Target, the cleavage/polyadenylation specificity factor A subunit C-terminal domain-containing protein (eukaryotic): MEKKKLLRKCENKHIPNLIVNIQAMGRRIFVADVQESIYMVRYKKHENQLIIFADDTHPRWITCTSVLDYDTVATADKFGNIGIVRLPPNTTDDVDEDPTGNKSLWDRGLLNGASQKADTIATFHVGETVTWLQKATLIPGGWESLIYTTVSGSVGVLVPFTSHEDHDFFQHLEMHMRSENSPLCGRDHLSFRSYYYPVKNVIDGDLCEQYNSLEPSKQKSIAIDLERTPAEVSKKLEDIRTRYAF
Starting binder: GSRRSRRFFPDDGDSFIFYSSNLPDFISNALRVARRNAPDMSDDEFREYAEEFLRRLRPILRAARRRR

Backbone model:
């Protein structure tokens, strides 16, 4: 009979509130605090230490997270916002426990977080509380996407653009659709998406898809401005919803 | 960094996202485009591909229903 045991190696107690999620990737550990957003922690094997080397610039009332890659984490808050944070290229996880002489301030709770900060690289309001974030490959061999679920059971997706040309096209299509479309729930579409934060680096595919519901004359007018036919615009909308378009 | 995973954003400084609130439509279109791009695949082979594709997504969709 063989029996395996867990041994505690080390600990770090500087996460201030309740941990919502922990996910490791290599020697980095991404810890989501319910109120203070994401802490990035390095396990230093030689020193047997867990060191917070970076965190977010803003508090977030986190409901769920998903680590997207070694430098990037997707977050969702209780207000229905998805935010993606990424460590800048000059970030190092090879830091000492007290590189600036701040250890006494940490011990007394007078410092908050770390000196290195992640950047918010995307922000979008989906309209209801997000309960689950899951990275997945939708097409074998294709690029990964981020799937989300909500309290009402809605399931949506965030797909990274793989082409600057496609992004430019849909950015202009979105602009036209804002001027042609009726307000959502009595509000301007952009006011709805930016209620909590400005939209950042996200094209509203729901708005773009409404192109297919426009009168043919409006479809033609918009397509001319995009240097396409209406059929070509509809085809790009089909293709972008699959990883073969990227 | 000393560790390399596949990056979520394919290229460098521009990190742009296409949003859709309707994953089922996204999946349906992905399968339709995949069929179009595989004309040499038999109907039986494509059906097996589509079933395996949906099987991989089923836990995600079930988790979504349980979170309501």
């Amino acid at each position: 009979m063989e029996k395996k045991k867990l041994l505690r190696k080390c600990e770090n107690k500087h996460i201030p509130n309740l941990i919502v999620n922990i996910q490791a990737m290599g020697r980095r550990i991404f810890v989501a605090d319910v109120q203070e957003s994401i802490y990035m922690v390095r396990y230093k094997k030689h020193e047997n230490q867990l060191i917070i080397f970076a965190d977010d610039t803003h508090p977030r009332w986190i409901t769920c997270t998903s680590v997207l890659d070694y430098d990037t984490v997707a977050t969702a808050d209780k207000f229905g916002n998805i935010g993606i944070v990424r460590l800048p290229p000059n970030t190092t996880d090879d830091v000492d426990e007290d590189p600036t002489g701040n250890k006494s301030l940490w011990d007394r709770g007078l410092l908050n977080g770390a000196s290195q900060k992640a950047d918010t690289i995307a922000t979008f309001h989906v309209g209801e509380t997000v309960t689950w974030l899951q990275k997945a490959t939708l097409i074998p061999g294709g690029w990964e996407s981020l799937i989300y679920t909500t309290v009402s059971g809605s399931v949506g997706v965030l797909v990274p653009f793989t082409s600057h040309e496609d992004h430019d096209f849909f950015q202009h299509l979105e602009m036209h659709m804002r001027s042609e479309n009726s307000p959502l729930c009595g509000r301007d579409h952009l006011s709805f998406r930016s209620y909590y934060y400005p939209v950042k680096n996200v094209i509203d595919g729901d708005l773009c898809e409404q192109y297919n519901s426009l009168e043919p004359s409006k479809q033609k007018s918009i397509a001319i401005d995009l240097e396409r036919t209406p059929a070509e615009v509809s085809k790009k909308l089909e293709d972008i919803r699959t990883r073969y378009a990227f | 960094g000393s560790r390399r995973s596949r990056r979520f954003f394919p290229d460098d400084g521009d990190s742009f996202i296409f949003y859709s609130s309707n994953l089922p439509d996204f999946i349906s279109n992905a399968l339709r485009v995949a069929r179009r791009n595989a004309p040499d695949m038999s109907d039986d082979e494509f059906r097996e591909y589509a079933e395996e594709f949906l099987r991989r997504l089923r836990p995600i969709l079930r988790a979504a229903r349980r979170r309501r």

No binding was measured here; the structures and the effects described are all the output of computer prediction.

The first step was Ser21Gln, in the binder's strand. Ser21 had hydrogen-bonded to the target's Asp206 through both its backbone and its side chain. The predicted effect on the binder's hold on the target: tighter. Gln21 paired backbone to backbone with the target's Val155 instead, and the whole binder settled differently, bringing Ser15 against His167 and Glu52 against Pro140. With so much moving at once, the contacts do not show what the glutamine side chain itself contributed. The swap was kept.

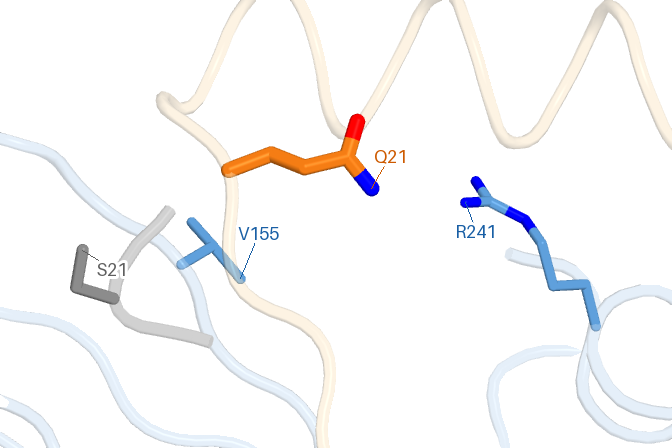
Ser21Gln, with the old binder laid onto the new pose: old side chain gray, new one orange, and the target's Val155 and Arg241 blue. Here and below, any dashes link polar atoms that lie close in one sampled model; the text follows the consensus of the predictions, so the two can differ.

The next step was Ala64Gly, in the binder's second helix. Ala64 had rested on the target's Trp132 and Thr149. For binding to the target, Ala64Gly was predicted to be beneficial, and it joined the baseline. Gly64 made a backbone hydrogen bond to Thr131, and Val33 in the first helix gained contact with Arg241. Having no side chain, glycine may have let the helix backbone come closer to the target.

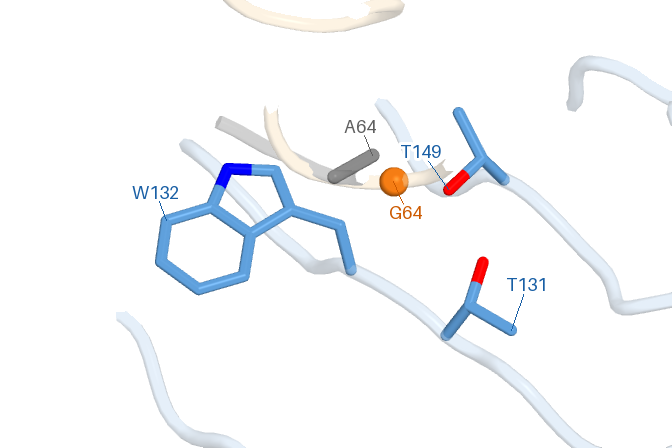
Ala64Gly, with the target's Thr131, Trp132 and Thr149.

Phe18Tyr came next, in the strand. Phe18 lay against the target's Leu158, Val202, Ile203 and Asp204, while its backbone paired with Ile203 and Gly205. With Phe18Tyr installed, the design was expected to prove an inferior binder, and the baseline stood. Tyr18 kept the backbone pairing and gained a hydrogen bond to Tyr148, but its ring now met Phe124, Tyr148 and Leu158, no longer Val202 or Ile203. A likely reason is that the added hydroxyl suits these largely nonpolar surroundings poorly.

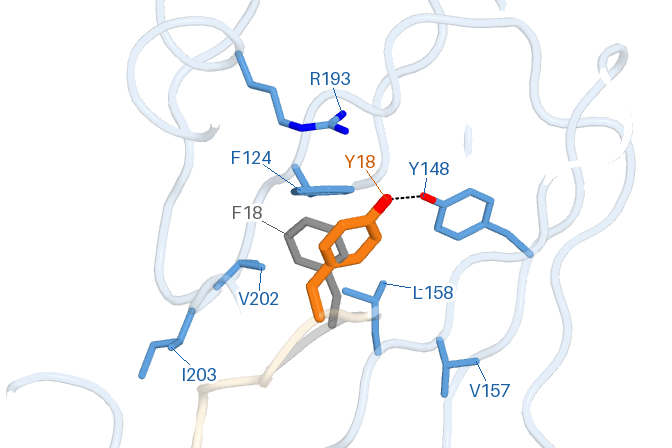
Phe18Tyr, with the target's Phe124, Tyr148, Leu158, Val202 and Ile203 among the residues drawn.

Arg56Ala was made in the second helix. The side chain of Arg56 hydrogen-bonded to the target's backbone at Thr137 and Ile139 and lay along Leu138, Ile139 and Pro140. The predicted effect on the binder's hold on the target: much looser. The baseline was unchanged. Ala56 kept no lasting contact with the target, and small gains elsewhere, such as Ile60 against Trp132, did not make up for it. Alanine is probably too short, and has no polar group, to replace what arginine did here.

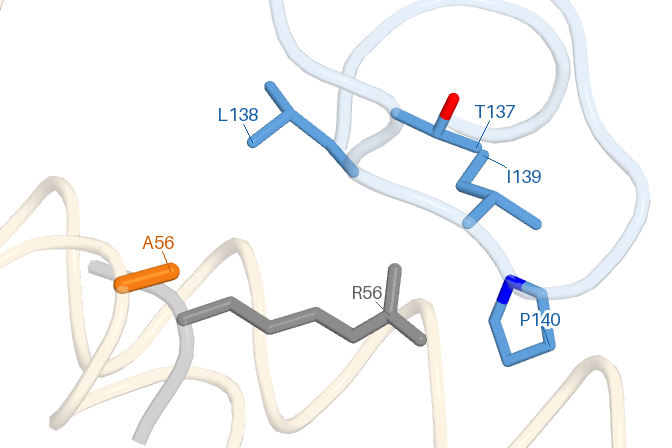
Arg56Ala, with the target's Thr137, Leu138, Ile139 and Pro140.

Tyr19Lys returned to the strand. Tyr19 paired through its backbone with the target's Val157 and lay against Gly205, Glu209, Ile240 and Phe246. For binding to the target, Tyr19Lys was predicted to be harmful, and it was dropped. Lys19 made only glancing contact with Val155, Gly156 and Asp206, and the binder's Phe9, Pro10 and Gly13 each lost a contact too. The loss of the aromatic ring is the likely cause; the nearby acidic residues evidently did not compensate.

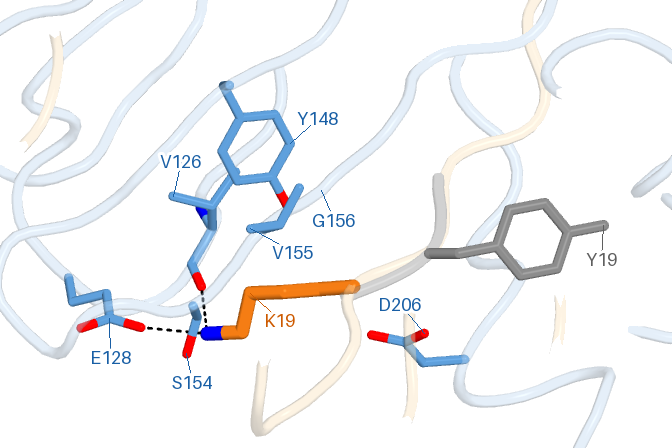
Tyr19Lys, with the target's Tyr148, Val155, Gly156 and Asp206 among the residues drawn.

Phe18Lys put a charged residue where phenylalanine touched the target's Leu158, Val202, Ile203 and Asp204. With Phe18Lys installed, the design was expected to prove an inferior binder, so the baseline kept its phenylalanine. Lys18 still paired with Ile203 and Gly205 and reached Phe124, Leu158 and Val202. Elsewhere Arg4 gained a salt bridge with Asp71, while Tyr19, Tyr49 and Ile60 each lost a contact. The probable cost is that of placing a charge among mainly nonpolar side chains.

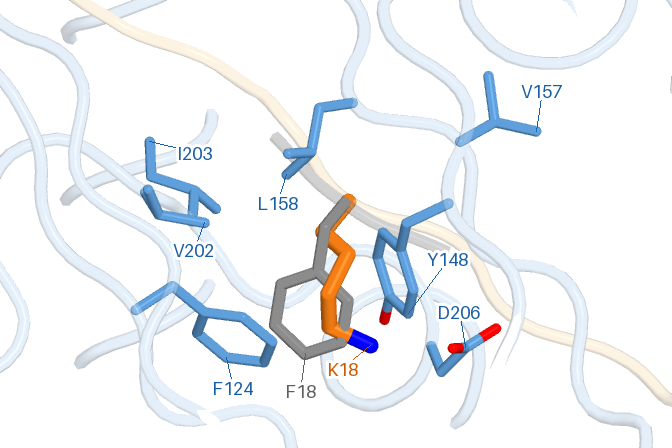
Phe18Lys, with the target's Phe124, Leu158, Val202 and Ile203 among the residues drawn.

Two swaps were then made together: Phe8Trp in the loop before the strand, and Ile60Ser in the second helix. Phe8 touched the target's Leu68, Lys135, Glu144, Ser145, Leu146 and Pro160, with a backbone hydrogen bond to Asp69; Ile60 touched Gln134 and Ile147. The predicted effect on the binder's hold on the target: much looser. Neither swap was kept. Trp8 held most of the old contacts but lost Pro160, Ser60 met only Trp132, and the binder shifted. Serine's smaller, more polar side chain may have cost something, but the two effects cannot be separated.

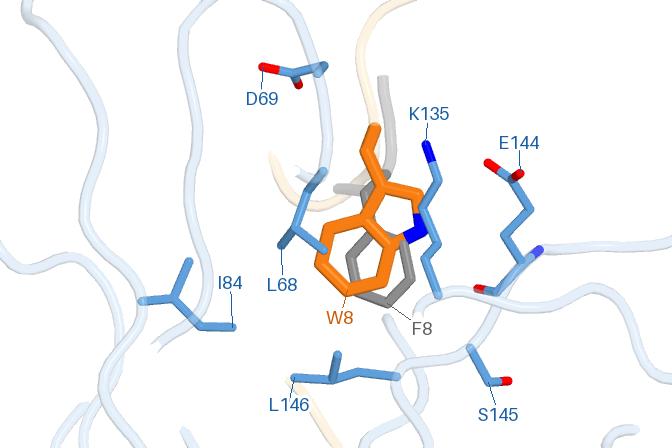
Phe8Trp, with the target's Leu68, Asp69, Lys135, Glu144, Ser145 and Leu146 among the residues drawn.

Arg4Tyr, in the loop, was paired with Gln21Trp, in the strand. Arg4 rested on the target's Tyr70, and Gln21 paired through its backbone with Val155. For binding to the target, Arg4Tyr and Gln21Trp together were predicted to be harmful, and the baseline stayed as it was. Both new residues touched slightly more than the old ones: Tyr4 added Gly26, and Trp21 added Val157. Phe18, however, lost Val202 and Ile203. The contacts at the swapped positions do not explain the result, nor which swap was to blame.

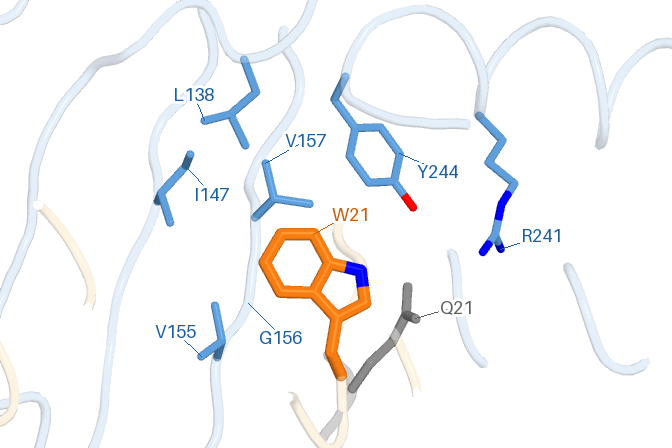
Gln21Trp, with the target's Val155, Gly156, Val157 and Arg241 among the residues drawn.

The next pair was Ile17Ser, in the strand, and Leu61Lys, in the second helix. Ile17 paired with the backbone of the target's Val159 and sat among Val159, Phe161, Phe170, Ile203, Gly205 and Ile240; Leu61 made only slight contact with Thr149 and Val155. With Ile17Ser and Leu61Lys installed, the design was expected to prove a far inferior binder, and both were dropped. The model could not place this variant reliably, so no new contacts can be described. Serine is small and polar for such a nonpolar pocket, which may be part of the reason, though the lysine could also have contributed.

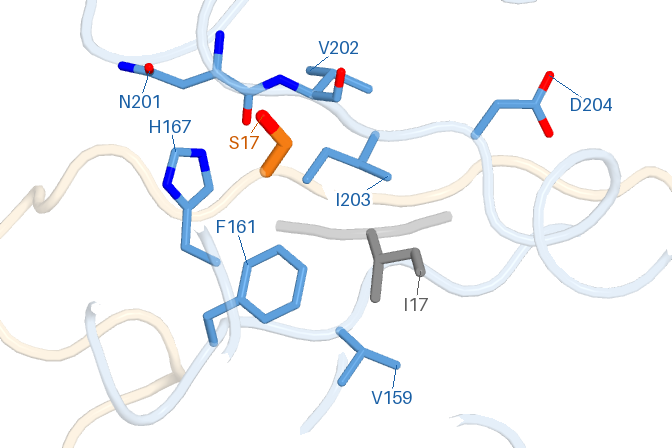
Ile17Ser, with the variant laid onto the earlier design's pose, and the target's Val159, Phe161, Val202 and Ile203 among the residues drawn.

Pro10Gly, in the loop, and Ile17Met, in the strand, were made together. Pro10 touched the target's Thr162; Ile17 filled the pocket just described. The predicted effect on the binder's hold on the target: tighter. Both swaps entered the baseline. Gly10 scarcely met Thr162, while Met17 kept the backbone pairing and every side-chain neighbor except Val159. Elsewhere, Ser15 gained a hydrogen bond to His167, Ala30 a backbone pairing with Phe246, and Arg56 a hydrogen bond to Thr137. Methionine, also nonpolar, plausibly suits the pocket, but the gain cannot be divided between the swaps.

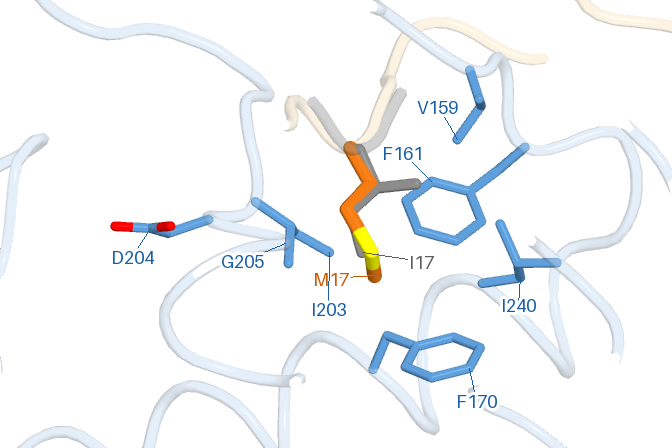
Ile17Met, with the target's Val159, Phe161, Phe170, Ile203 and Ile240 among the residues drawn.

Phe8Met, in the loop, was combined with Arg56Gly, in the second helix. Phe8 had its broad contact with the target from Leu68 to Pro160; Arg56 now hydrogen-bonded to both the backbone and the side chain of Thr137, and lay along Leu138, Ile139 and Pro140. For binding to the target, Phe8Met and Arg56Gly together were predicted to be very harmful, and neither was kept. Met8 retained only Leu68, Lys135 and the backbone bond to Asp69; Gly56 held nothing, and the binder shifted. Losing the arginine probably mattered, since Arg56Ala alone was also predicted to be costly; the share due to Met8 is unknown.

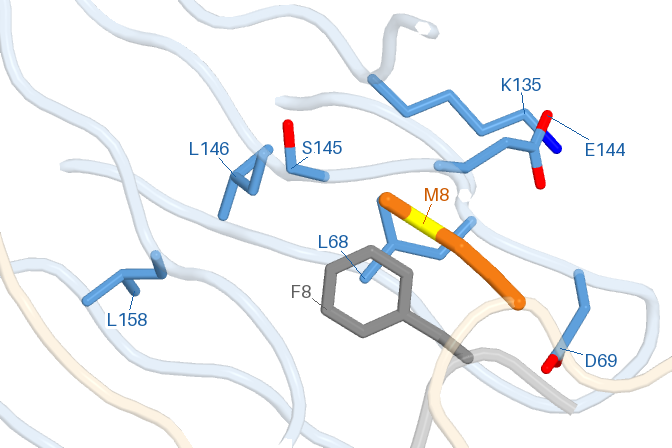
Phe8Met, with the target's Leu68, Asp69, Lys135, Glu144 and Ser145 among the residues drawn.

Phe18Val, in the strand, was joined by Asn37Arg, in the first helix. Phe18 now touched the target's Phe124, Arg193, Val202, Ile203 and Asp204; the side chain of Asn37 hydrogen-bonded to Thr242. With Phe18Val and Asn37Arg installed, the design was expected to prove a superior binder, and both were carried forward. Val18 kept its backbone pairing and met Phe124, Leu158, Leu190 and Val202. Arg37 reached Ile139 and hydrogen-bonded to the backbone of Thr242. A small nonpolar side chain seems to fit position 18, though either swap could have supplied the gain.

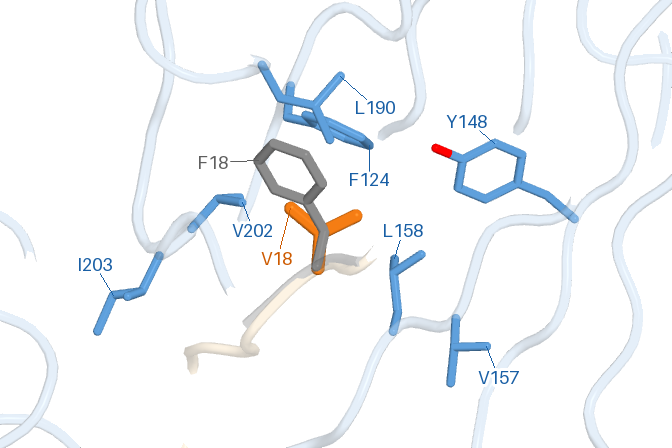
Phe18Val, with the target's Phe124, Leu158, Leu190 and Val202 among the residues drawn.

Ser20Ala removed a single hydroxyl from the strand. Ser20 hydrogen-bonded to the target's Asp206 through its backbone. The predicted effect on the binder's hold on the target: looser. The serine stayed. Ala20 made the same backbone bond, and Asp14 even gained a hydrogen bond to Asn201, so the contacts do not explain the loss.

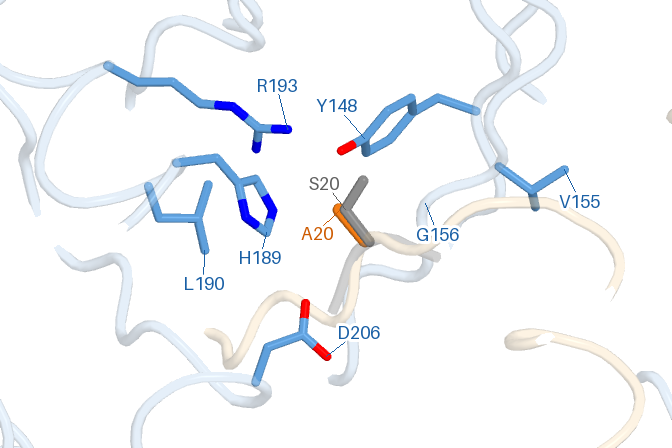
Ser20Ala, with the target's Val155, Gly156, Leu190 and Asp206 among the residues drawn.

Arg6Asn, in the loop, and Leu23Arg, in the first helix, were tried together. Arg6 only brushed the target's Asp69; Leu23 lay against Val155. For binding to the target, Arg6Asn and Leu23Arg together were predicted to be very harmful, and the baseline held. Both new residues met the same target residues as before, but Tyr19 lost Ile240, Ala30 its pairing with Phe246, and Arg56 its contact with Ile139. A charged side chain beside nonpolar Val155 is a possible cause, not an isolated one.

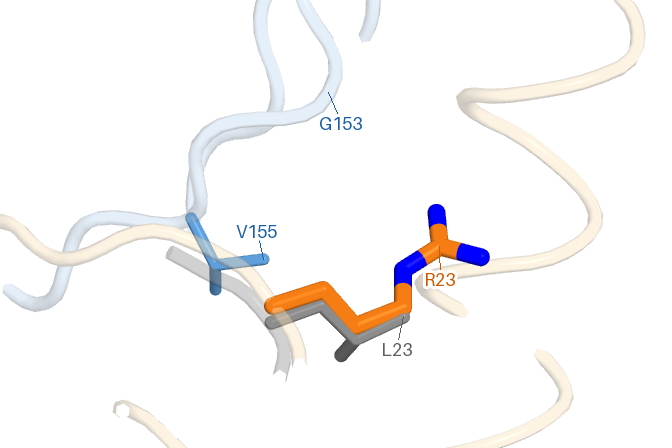
Leu23Arg, with the target's Gly153 and Val155.

Ala63Leu enlarged a small residue in the second helix. Ala63 touched the target's Trp132. With Ala63Leu installed, the design was expected to prove a far inferior binder, and the alanine was retained. Leu63 had no lasting contact with the target, and Ala30 and Phe26 both lost Phe246. The extra bulk may not have fitted beside Trp132.

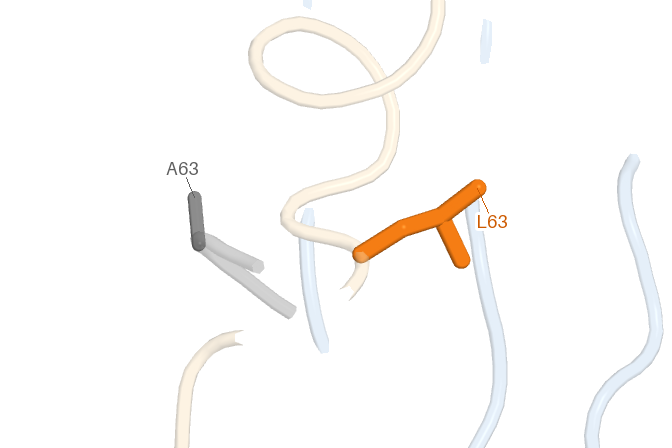
Ala63Leu, with the old binder laid onto the new pose; no target residue lies close enough to be drawn.

Phe16His was made in the strand. Phe16 lay among the target's Ile84, Ala122, Phe124, Leu158 and Val202, and its backbone paired with Asn201 and Ile203. The predicted effect on the binder's hold on the target: looser. The baseline kept Phe16. His16 met Leu158, Val159 and Pro160 and paired only with Ile203. Histidine, more polar than phenylalanine, probably suits this nonpolar pocket less well.

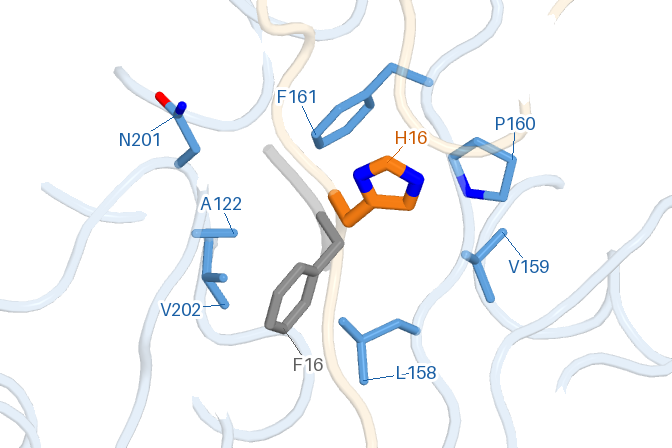
Phe16His, with the target's Ala122, Leu158, Val159, Pro160 and Val202 among the residues drawn.

The best design therefore carried Pro10Gly, Ile17Met, Phe18Val, Ser21Gln, Asn37Arg and Ala64Gly, and was predicted to bind far better than the starting one: GSRRSRRFFGDDGDSFMVYSQNLPDFISNALRVARRRAPDMSDDEFREYAEEFLRRLRPILRAGRRRR

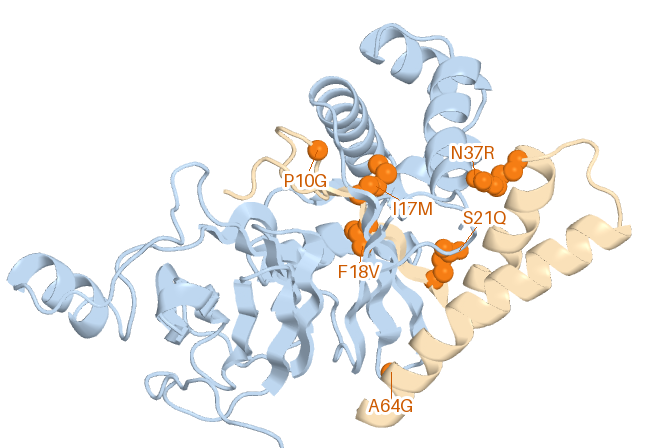
The whole complex, target pale blue and binder pale orange, with the side chains that differ from the start shown as orange spheres.

The predictions favor a binder whose strand pairs with the target's backbone on both sides, at Val155 to Phe161 and at Asn201 to Gly205, and fills the nonpolar pockets between. Position 16 wants phenylalanine and position 19 tyrosine. Position 17 wants a nonpolar chain such as methionine or isoleucine. Position 18 seems to favor a compact nonpolar one such as valine; tyrosine and lysine both lost ground there. Ser20 is worth keeping, for reasons the contacts do not reveal.

In the second helix, Arg56 is the clearest anchor: a long side chain that can hydrogen-bond around Thr137 while lying along Leu138 to Pro140. Position 63 should stay small. Phe8, Leu23 and Ile60 look worth keeping, and Arg37 worth having, but these were changed only alongside other residues, so the evidence is weaker. The glycines at 10 and 64 and the glutamine at 21 came with predicted gains that their own contacts explain only in part.

What to avoid, on these predictions, is charge or added polarity in the strand's nonpolar pockets, shortening Arg56, and extra bulk at position 63.